# Reading a nanobody interface one edit at a time

The target is a DUF6705 family protein from Chryseobacterium.

Target sequence: MKNLFLIIVTLLSFSCKAQEYPLNTDPSEIPNNAYLKDMNNELDKYVGLWKGSWDGKTLYLQFKKIKHYLSVPGGTHSYYSDLIFGER

Starting nanobody sequence: QVQLVESGGGLVQAGGSLRLSCAASGFTVSTSLLRWYRQAPGKEREWVAAIQPIGGRIYYADSVKGRFTISRDNAKNTVYLQMNSLKPEDTAVYYCNVDRLGADGELYNYWGQGTQVTVSA

Folding the sequences together gives this model.
């Protein structure tokens, strides 16, 4: 009976997956705790160090992709998302 | 040093409009996750709106959808909340909140001081 309970708990844990939606889905239309996922890695092209010019000065921007980020902490409707953040 | 300063709050009659500003310094708003929250007296703080970094996706709480608009001005490094068709239940202190990427590659969260919005019947 203990082994059957462990198998059931293990199977339930592995069969419970967060619902995944394409990144362009309106978050108001998705269930709580859902995941807006970059399914085709369309954000990957933005990752890295970028060089630009502003008012005659060289500017460097570092972009980083963060996966499965909690976008609305402390809200009554929360969801996760893949995001690109930047730093100078 | 990172700073968020909200302004634009005040007293307005129901049905009126206000525009809140969140002036940011020490980081770039266009590449950060910016949010508005509000807290009415005796209530828990609640999320109102968010604007994501790169891509600029925008999200609203159901209670404000269609009435409030979040936007940003990258040249002024400022985030706005345009509040139309205001109701007495919108009365609260409104807070700007940011998740930003630090130079160390880690994410950091900051709050502004808040600005009072009061909507009279």
């Amino acid at each position: 009976m203990k082994n059957l309970f462990l198998i059931i708990v293990t199977l339930l844990s592995f069969s419970c997956k967060a619902q995944e939606y394409p990144l362009n889905t309106d978050p108001s239309e998705i269930p709580n705790n859902a995941y807006l996922k970059d399914m085709n890695n369309e954000l990957d092209k933005y990752v890295g160090l970028w060089k630009g010019s502003w008012d005659g000065k060289t500017l460097y921007l570092q972009f980083k992709k963060i996966k499965h980020y909690l976008s609305v902490p402390g809200g009554t409707h929360s969801y996760y998302s893949d995001l690109i953040f930047g730093e100078r | 040093q990172v700073q968020l300063v909200e302004s634009g709050g005040g007293l307005v009659q129901a049905g009126g409009s206000l525009r809140l500003s969140c002036a940011a310094s020490g980081f770039t708003v266009s590449t950060s996750l910016l949010r508005w929250y509000r807290q009415a007296p005796g209530k828990e703080r609640e999320w109102v709106a968010a604007i994501q970094p790169i891509g600029g996706r925008i999200y609203y709480a159901d209670s404000v959808k269609g009435r409030f608009t979040i936007s940003r001005d990258n040249a002024k490094n400022t985030v706005y909340l345009q509040m139309n068709s205001l109701k007495p239940e919108d009365t609260a202190v409104y807070y700007c909140n940011v998740d930003r990427l630090g130079a160390d590659g880690e994410l950091y969260n900051y709050w502004g001081q808040g600005t009072q919005v009061t909507v009279s019947a």

Every structure and every verdict on binding below was computed, and nothing was measured in a laboratory. Residues are numbered sequentially along each chain as shown, not by an antibody numbering scheme.

## Around the target's Tyr69

The first step made two edits to the nanobody, Leu33→Gln/Asp99→Val. By the model, the result was much less likely to bind, so the starting design remained the parent sequence. In the parent, Leu33 in CDR1 packed against the target's Tyr69 and Phe85, while Asp99 in CDR3 hydrogen-bonded to Tyr69. With both changed, the model could not place the binder with any confidence. Putting a polar side chain in an oily contact and an oily one in a polar contact may explain this, but the two edits were not separated.

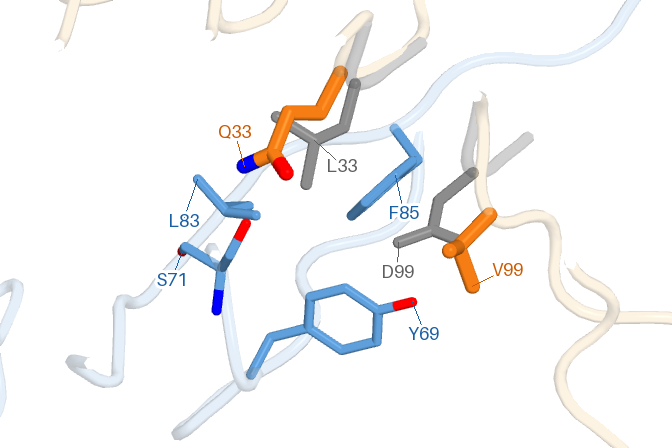
Leu33→Gln/Asp99→Val, with the old side chains in gray, the new ones in orange and target residues including Tyr69, Ser71 and Phe85 in blue; the variant is laid onto the earlier design's pose. Each close-up shows one of several predicted models, with close polar atoms joined by dashes; the discussion ignores those that don't recur across predictions.

The next step tried Asp99→Tyr/Gly102→Arg, both in CDR3. Predicted binding was far weaker, and the parent sequence was kept. Asp99 was again the residue with a hydrogen bond to lose; Gly102 had made only slight contact with the target's Glu87. No dependable placement came out of the model here either. Tyrosine is much larger than aspartate and carries no charge, which may suit the spot beside Tyr69 poorly, though Arg102 could share the blame.

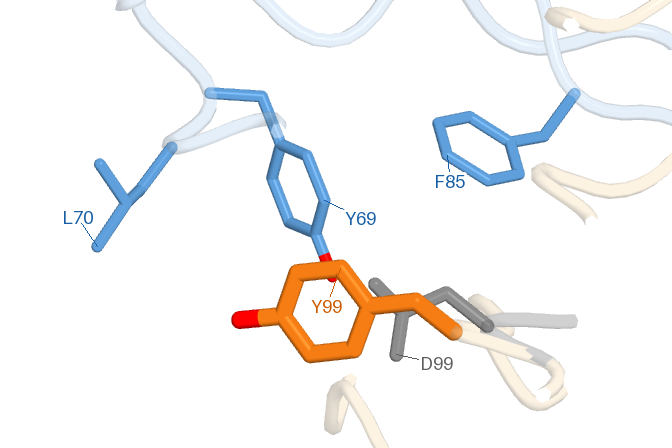
Asp99→Tyr, drawn with target residues Tyr69, Leu70 and Phe85; the variant is laid onto the earlier design's pose.

## The edge at the target's Gly86 and Glu87

Three edits came together in the following step: Thr31→Leu/Leu34→Phe/Ala103→Arg. This version was more likely to bind, by the model, and became the new parent sequence. In CDR1, Leu31 gave up the side-chain hydrogen bond Thr31 had made to the backbone of the target's Gly86, but kept the backbone-to-backbone one and spread onto Glu87. In CDR3, Arg103 formed a salt bridge with Glu87, where Ala103 had hardly reached. Residue 34 had no steady contact with the target before or after. The opposite charges of Arg103 and Glu87 may have helped, but the gain belongs to the trio.

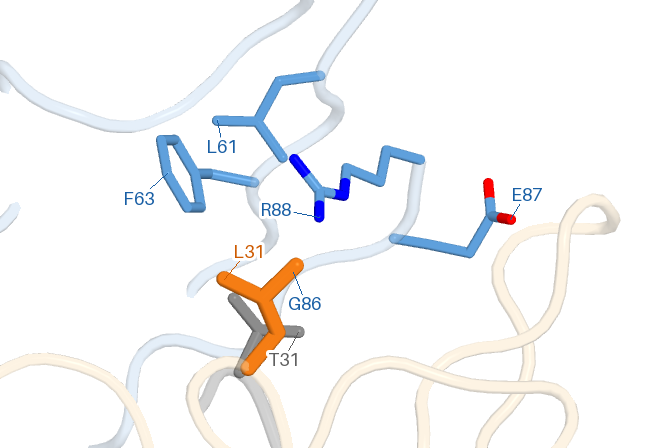
Thr31→Leu, drawn with target residues Leu61, Phe63, Gly86, Glu87 and Arg88.

Next came Asp99→Glu/Arg103→Gly/Leu107→Phe, all in CDR3. The model rated this much less likely to bind, and the parent sequence stood. Glu99 still hydrogen-bonded to the target's Tyr69, and Phe107 still packed on Ile66, Tyr69 and Phe85, as Leu107 had. Gly103, however, lost the salt bridge to Glu87. Nearby, the binder's Gly105 lost its backbone hydrogen bond to the target's Lys64. The missing charge pair is a reasonable suspect, but it may not account for so large a drop.

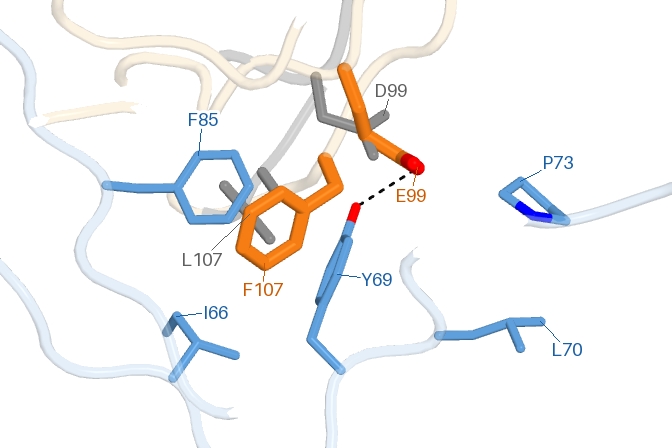
Asp99→Glu/Leu107→Phe, drawn with target residues Ile66, Tyr69, Leu70, Pro73 and Phe85.

The step after that paired a CDR1 edit with a CDR2 edit, Leu31→Val/Pro53→Trp. Predicted binding fell sharply, and the parent sequence did not change. Leu31 had been lying against the target's Gly86 and Glu87, and Pro53 against Ile84 and Phe85. The variant had no reliable modelled position, so there are no new contacts to compare. Tryptophan is far bulkier than proline and may not fit the space, but this pair alone cannot show which edit mattered more.

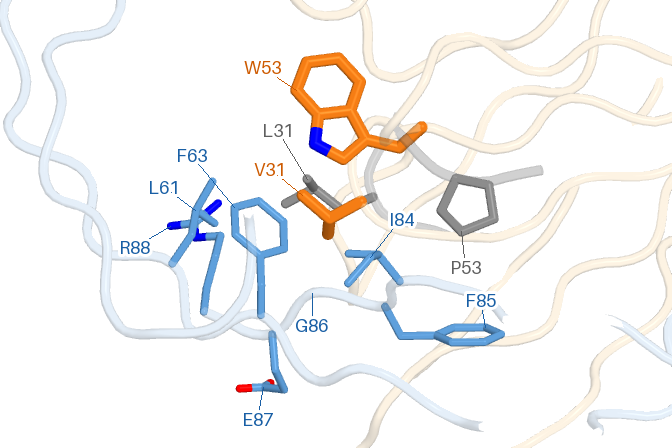
Leu31→Val/Pro53→Trp, drawn with target residues including Phe63, Ile84, Phe85, Gly86 and Glu87.

A single edit followed, Leu31→Phe. The model saw essentially no difference in the likelihood of binding, and the parent sequence was retained. Phe31 kept the backbone hydrogen bond with the target's Gly86 and moved its packing from Glu87 to Leu61 and Phe63. Both side chains are oily, which may be why one could stand in for the other.

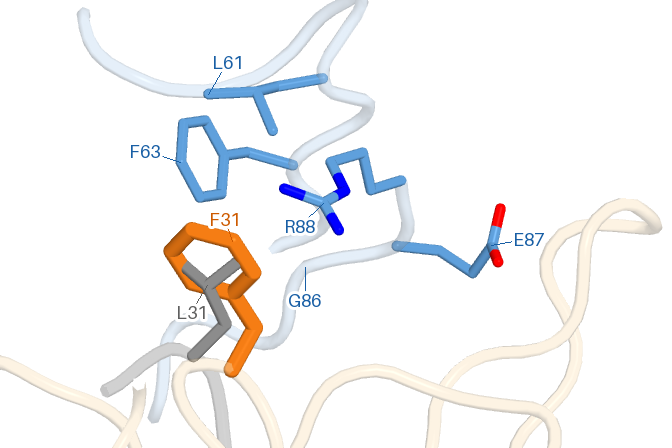
Leu31→Phe, drawn with target residues Leu61, Phe63, Gly86, Glu87 and Arg88.

## CDR2 and the tip of CDR3

The next step combined Gln52→Glu in CDR2 with a CDR3 edit, giving Gln52→Glu/Arg103→Tyr. Predicted binding was stronger, and this became the parent sequence. Glu52 still packed on the target's Leu83 but lost the hydrogen bond Gln52 had made to Ser81. Tyr103 gave up the salt bridge to Glu87, still packed on that residue, and gained a side-chain hydrogen bond to the backbone of Arg88. Tyrosine can both pack and hydrogen-bond, which may offset the lost charge pair. Which edit brought the improvement is unknown.

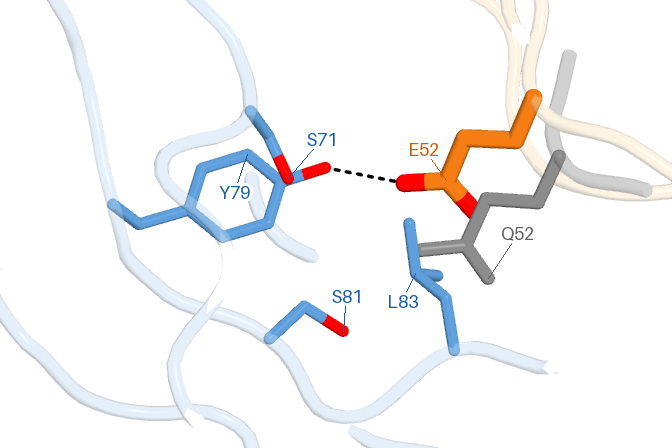
Gln52→Glu, drawn with target residues Ser71, Tyr79, Ser81 and Leu83.

## CDR1 and CDR3 side by side

Here the step was Leu31→Asn/Leu33→Asn/Leu101→Phe. It was much less likely to bind, by the model, and the parent sequence was kept. Leu31 and Leu33 had been covering the target's Gly86, Glu87, Tyr69 and Phe85, while Leu101 in CDR3 packed across Lys64, Phe85, Gly86 and Glu87. The variant could not be positioned with confidence. Two polar asparagines in place of oily leucines are a likely part of the problem; the role of Phe101 cannot be told apart.

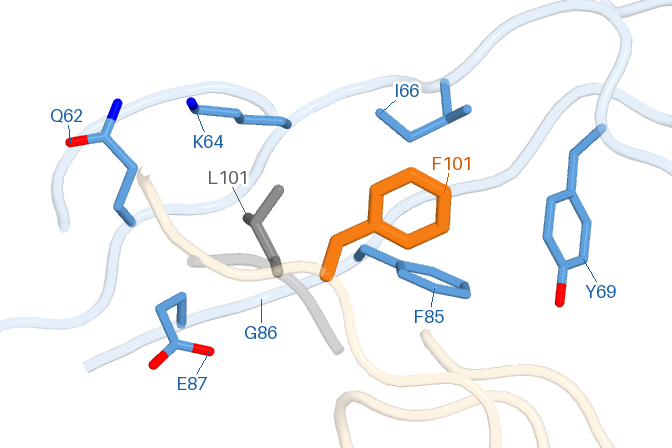
Leu101→Phe, drawn with target residues including Lys64, Ile66, Phe85, Gly86 and Glu87.

Another CDR1 and CDR3 pair came next, Leu31→Ile/Gly105→Pro. The prediction was far weaker binding, leaving the parent sequence as it was. Gly105 had used its backbone to hydrogen-bond to the target's Lys64, and the variant offered no trustworthy placement in which to look for that bond. Proline is rigid and has no backbone N–H, so it may be a poor replacement there, though Ile31 was changed at the same time.

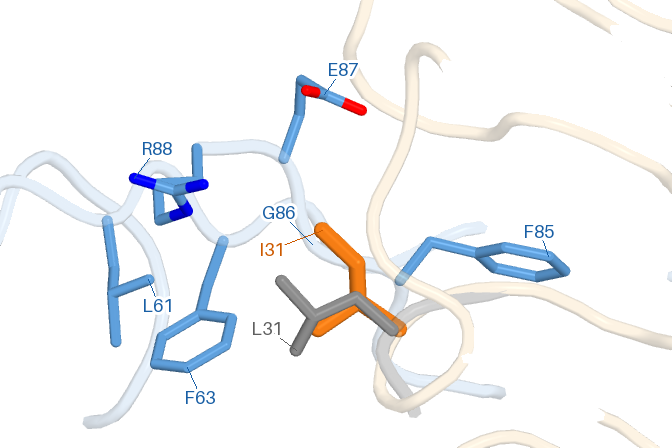
Leu31→Ile, drawn with target residues including Phe63, Phe85, Gly86 and Glu87; the variant is laid onto the earlier design's pose.

The following step was Tyr59→Phe/Leu101→Lys. By the model it was much less likely to bind, and the parent sequence carried on. Tyr59 in CDR2 had packed on the target's Pro27 and Tyr79 and hydrogen-bonded to Tyr79; phenylalanine lacks the hydroxyl group needed for such a bond. Leu101 had its broad oily contact, now replaced by a charged side chain. Either loss could contribute, and with no confident model of the complex they cannot be ranked.

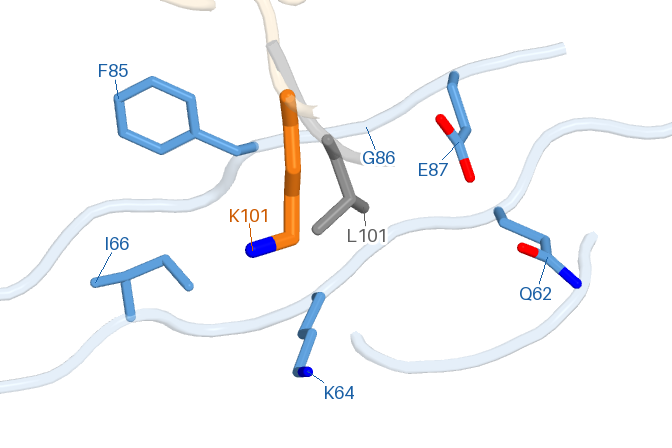
Leu101→Lys, drawn with target residues Gln62, Lys64, Ile66, Phe85, Gly86 and Glu87.

Then three edits arrived at once: Leu31→Phe/Leu101→Tyr/Gly105→Ala. Predicted binding was again far weaker, and the parent sequence was unchanged. Phe31 on its own had made little difference in an earlier parent, so suspicion falls more on positions 101 and 105, where Leu101 had packed and Gly105 had bonded to the target's Lys64. That remains an inference, since the model gave no clear pose and the edits were never split.

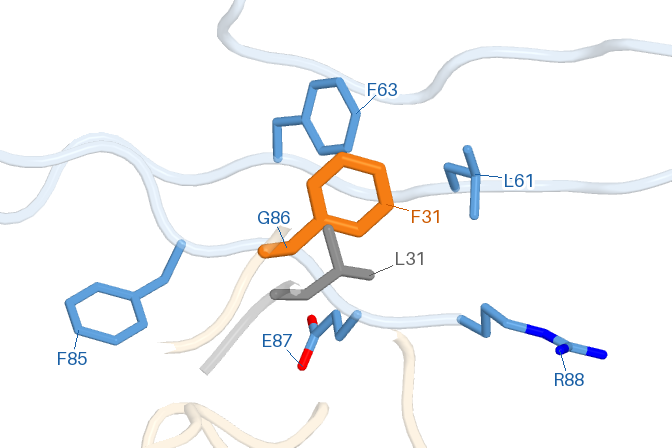
Leu31→Phe, drawn with target residues including Leu61, Phe63, Phe85, Gly86 and Glu87.

## The far side of CDR2

The next step was one edit, Ile58→Thr. The model judged it more likely to bind, and it became the new parent sequence. Neither Ile58 nor Thr58 held a steady contact with the target. The visible change was next door: the binder's Tyr59 now also packed on the target's Ser28 and Val72 and hydrogen-bonded to His77. An indirect effect through Tyr59 is possible, but the contacts do not show how residue 58 would cause it.

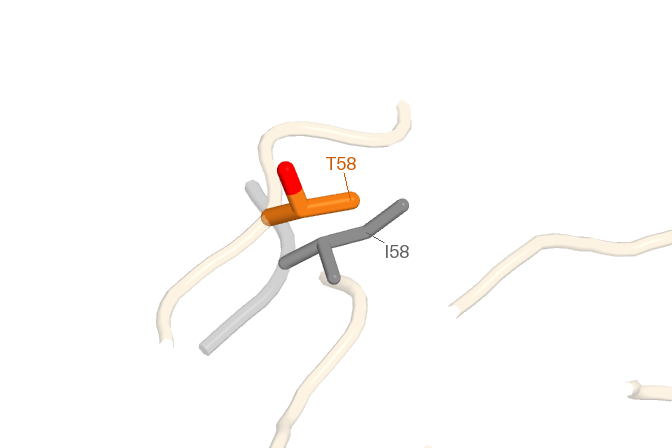
Ile58→Thr, with no target residue close enough to be drawn.

## CDR3 along Lys64 and Glu87

Position 101 was then changed alone, Leu101→Gly. Binding became much less likely, by the model, and the parent sequence held. Leu101 had packed on the target's Lys64, Phe85, Gly86 and Glu87; Gly101 had only a faint touch on Glu87 left. Glycine has no side chain to cover that surface, which probably explains the drop.

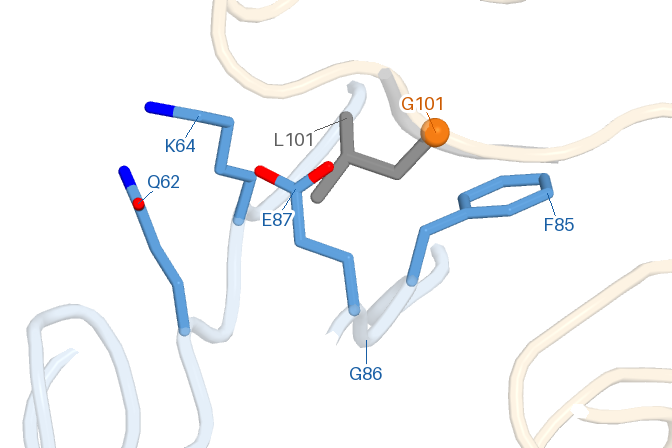
Leu101→Gly, drawn with target residues Gln62, Lys64, Phe85, Gly86 and Glu87.

Its neighbor followed, Arg100→Tyr. Predicted binding was weaker, though not as drastically, and the parent sequence stayed in place. Arg100 had formed a salt bridge with the target's Glu87, while Tyr100 found no steady partner. Elsewhere, the binder's Arg35 lost a hydrogen bond to Tyr69 and Glu52 lost one to Tyr79. The simplest reading is that an uncharged tyrosine could not replace the attraction between opposite charges.

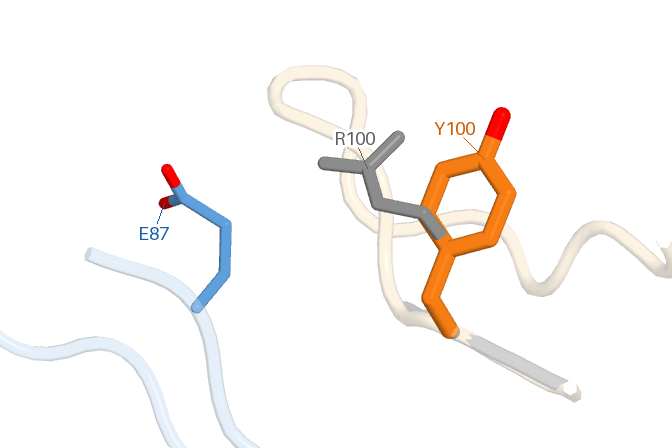
Arg100→Tyr, drawn with target residue Glu87.

## CDR2 at Phe85, and the tip of CDR3 again

Pro53→Phe was tried alone in the next step. The model made it much less likely to bind, and the parent sequence was kept. Pro53 had packed on the target's Phe85, yet an aromatic side chain there left no confident placement. As with Trp53 earlier, size may be the trouble: phenylalanine is considerably larger than proline.

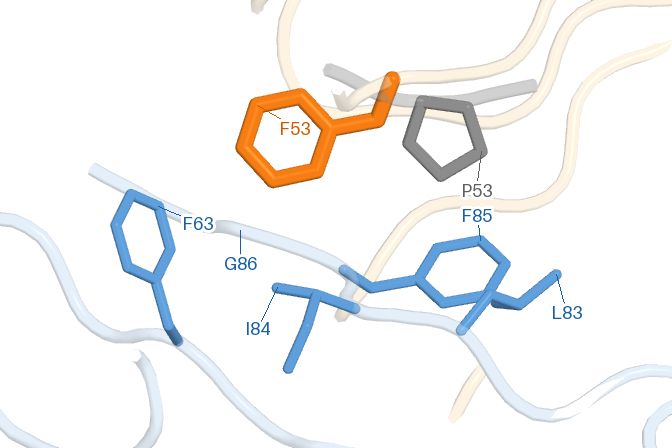
Pro53→Phe, drawn with target residues Phe63, Leu83, Ile84, Phe85 and Gly86.

The step that came next was Glu52→Thr/Tyr103→Trp. Predicted binding was weaker, and the parent sequence was not replaced. Trp103 reached much more of the target, packing on Leu49, Tyr60, Gln62, Glu87 and Arg88 and adding hydrogen bonds to Gln62 and Glu87. Meanwhile Thr52 lost the hydrogen bond Glu52 had made to Tyr79, and the binder's Tyr59 lost its bond to His77. Those losses may have outweighed the new contacts, but the contacts alone do not settle it.

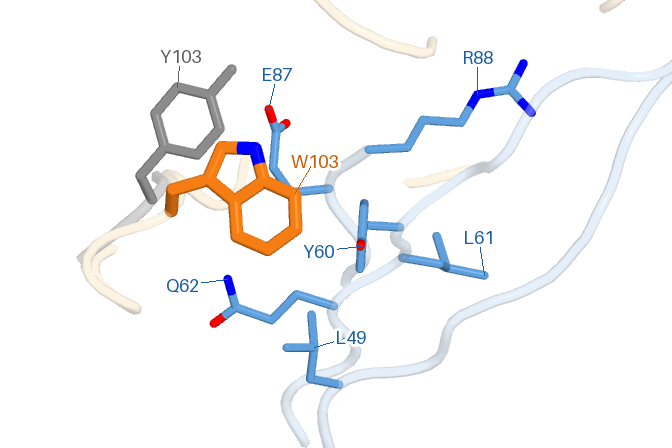
Tyr103→Trp, drawn with target residues Leu49, Tyr60, Leu61, Gln62, Glu87 and Arg88.

## The best design and what this target wants

The best design was the parent sequence that entered that step. It carries Thr31→Leu, Leu34→Phe, Gln52→Glu, Ile58→Thr and Ala103→Tyr relative to the start, and is predicted to be far more likely to bind, with moderate confidence in its modelled interface.

Final nanobody sequence: QVQLVESGGGLVQAGGSLRLSCAASGFTVSLSLFRWYRQAPGKEREWVAAIEPIGGRTYYADSVKGRFTISRDNAKNTVYLQMNSLKPEDTAVYYCNVDRLGYDGELYNYWGQGTQVTVSA

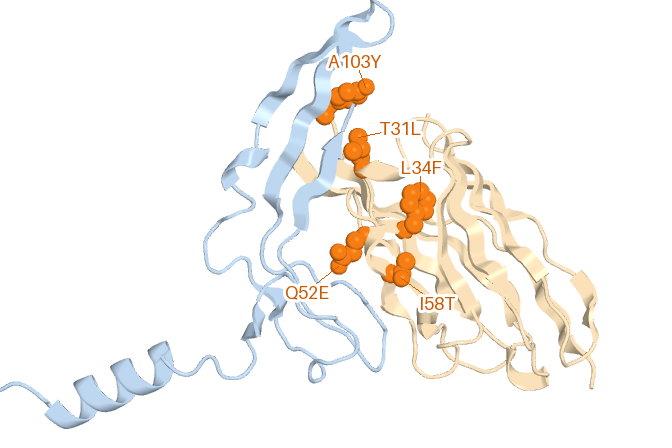
The whole final complex, with the target in pale blue, the binder in pale orange and the side chains that differ from the start as orange spheres.

The predictions favor an oily center with polar contacts around it. Leu101 has the clearest support: glycine alone was very costly, and every other replacement failed in company. Leu33 probably needs to stay oily, since both polar replacements came in failing combinations. At position 31, leucine and phenylalanine looked interchangeable when tested alone; valine, isoleucine and asparagine were never isolated.

Pro53 is best left compact, as phenylalanine alone was very damaging. Arg100 should keep its positive charge facing the target's Glu87. Asp99 is best kept too, although its replacements were always tested alongside other edits, and Glu99 preserved the hydrogen bond to Tyr69 without rescuing the design. Gly105 deserves similar caution.

At position 103, arginine and tyrosine each appeared in an improved combination, while the larger tryptophan did not, despite its extra contacts. Glu52 shares that uncertainty. Thr58 helped by itself, for reasons the contacts leave open. Above all, the predictions favor avoiding bulk at position 53 and the loss of the oily side chain at 101, and they warn against judging an edit by its number of contacts.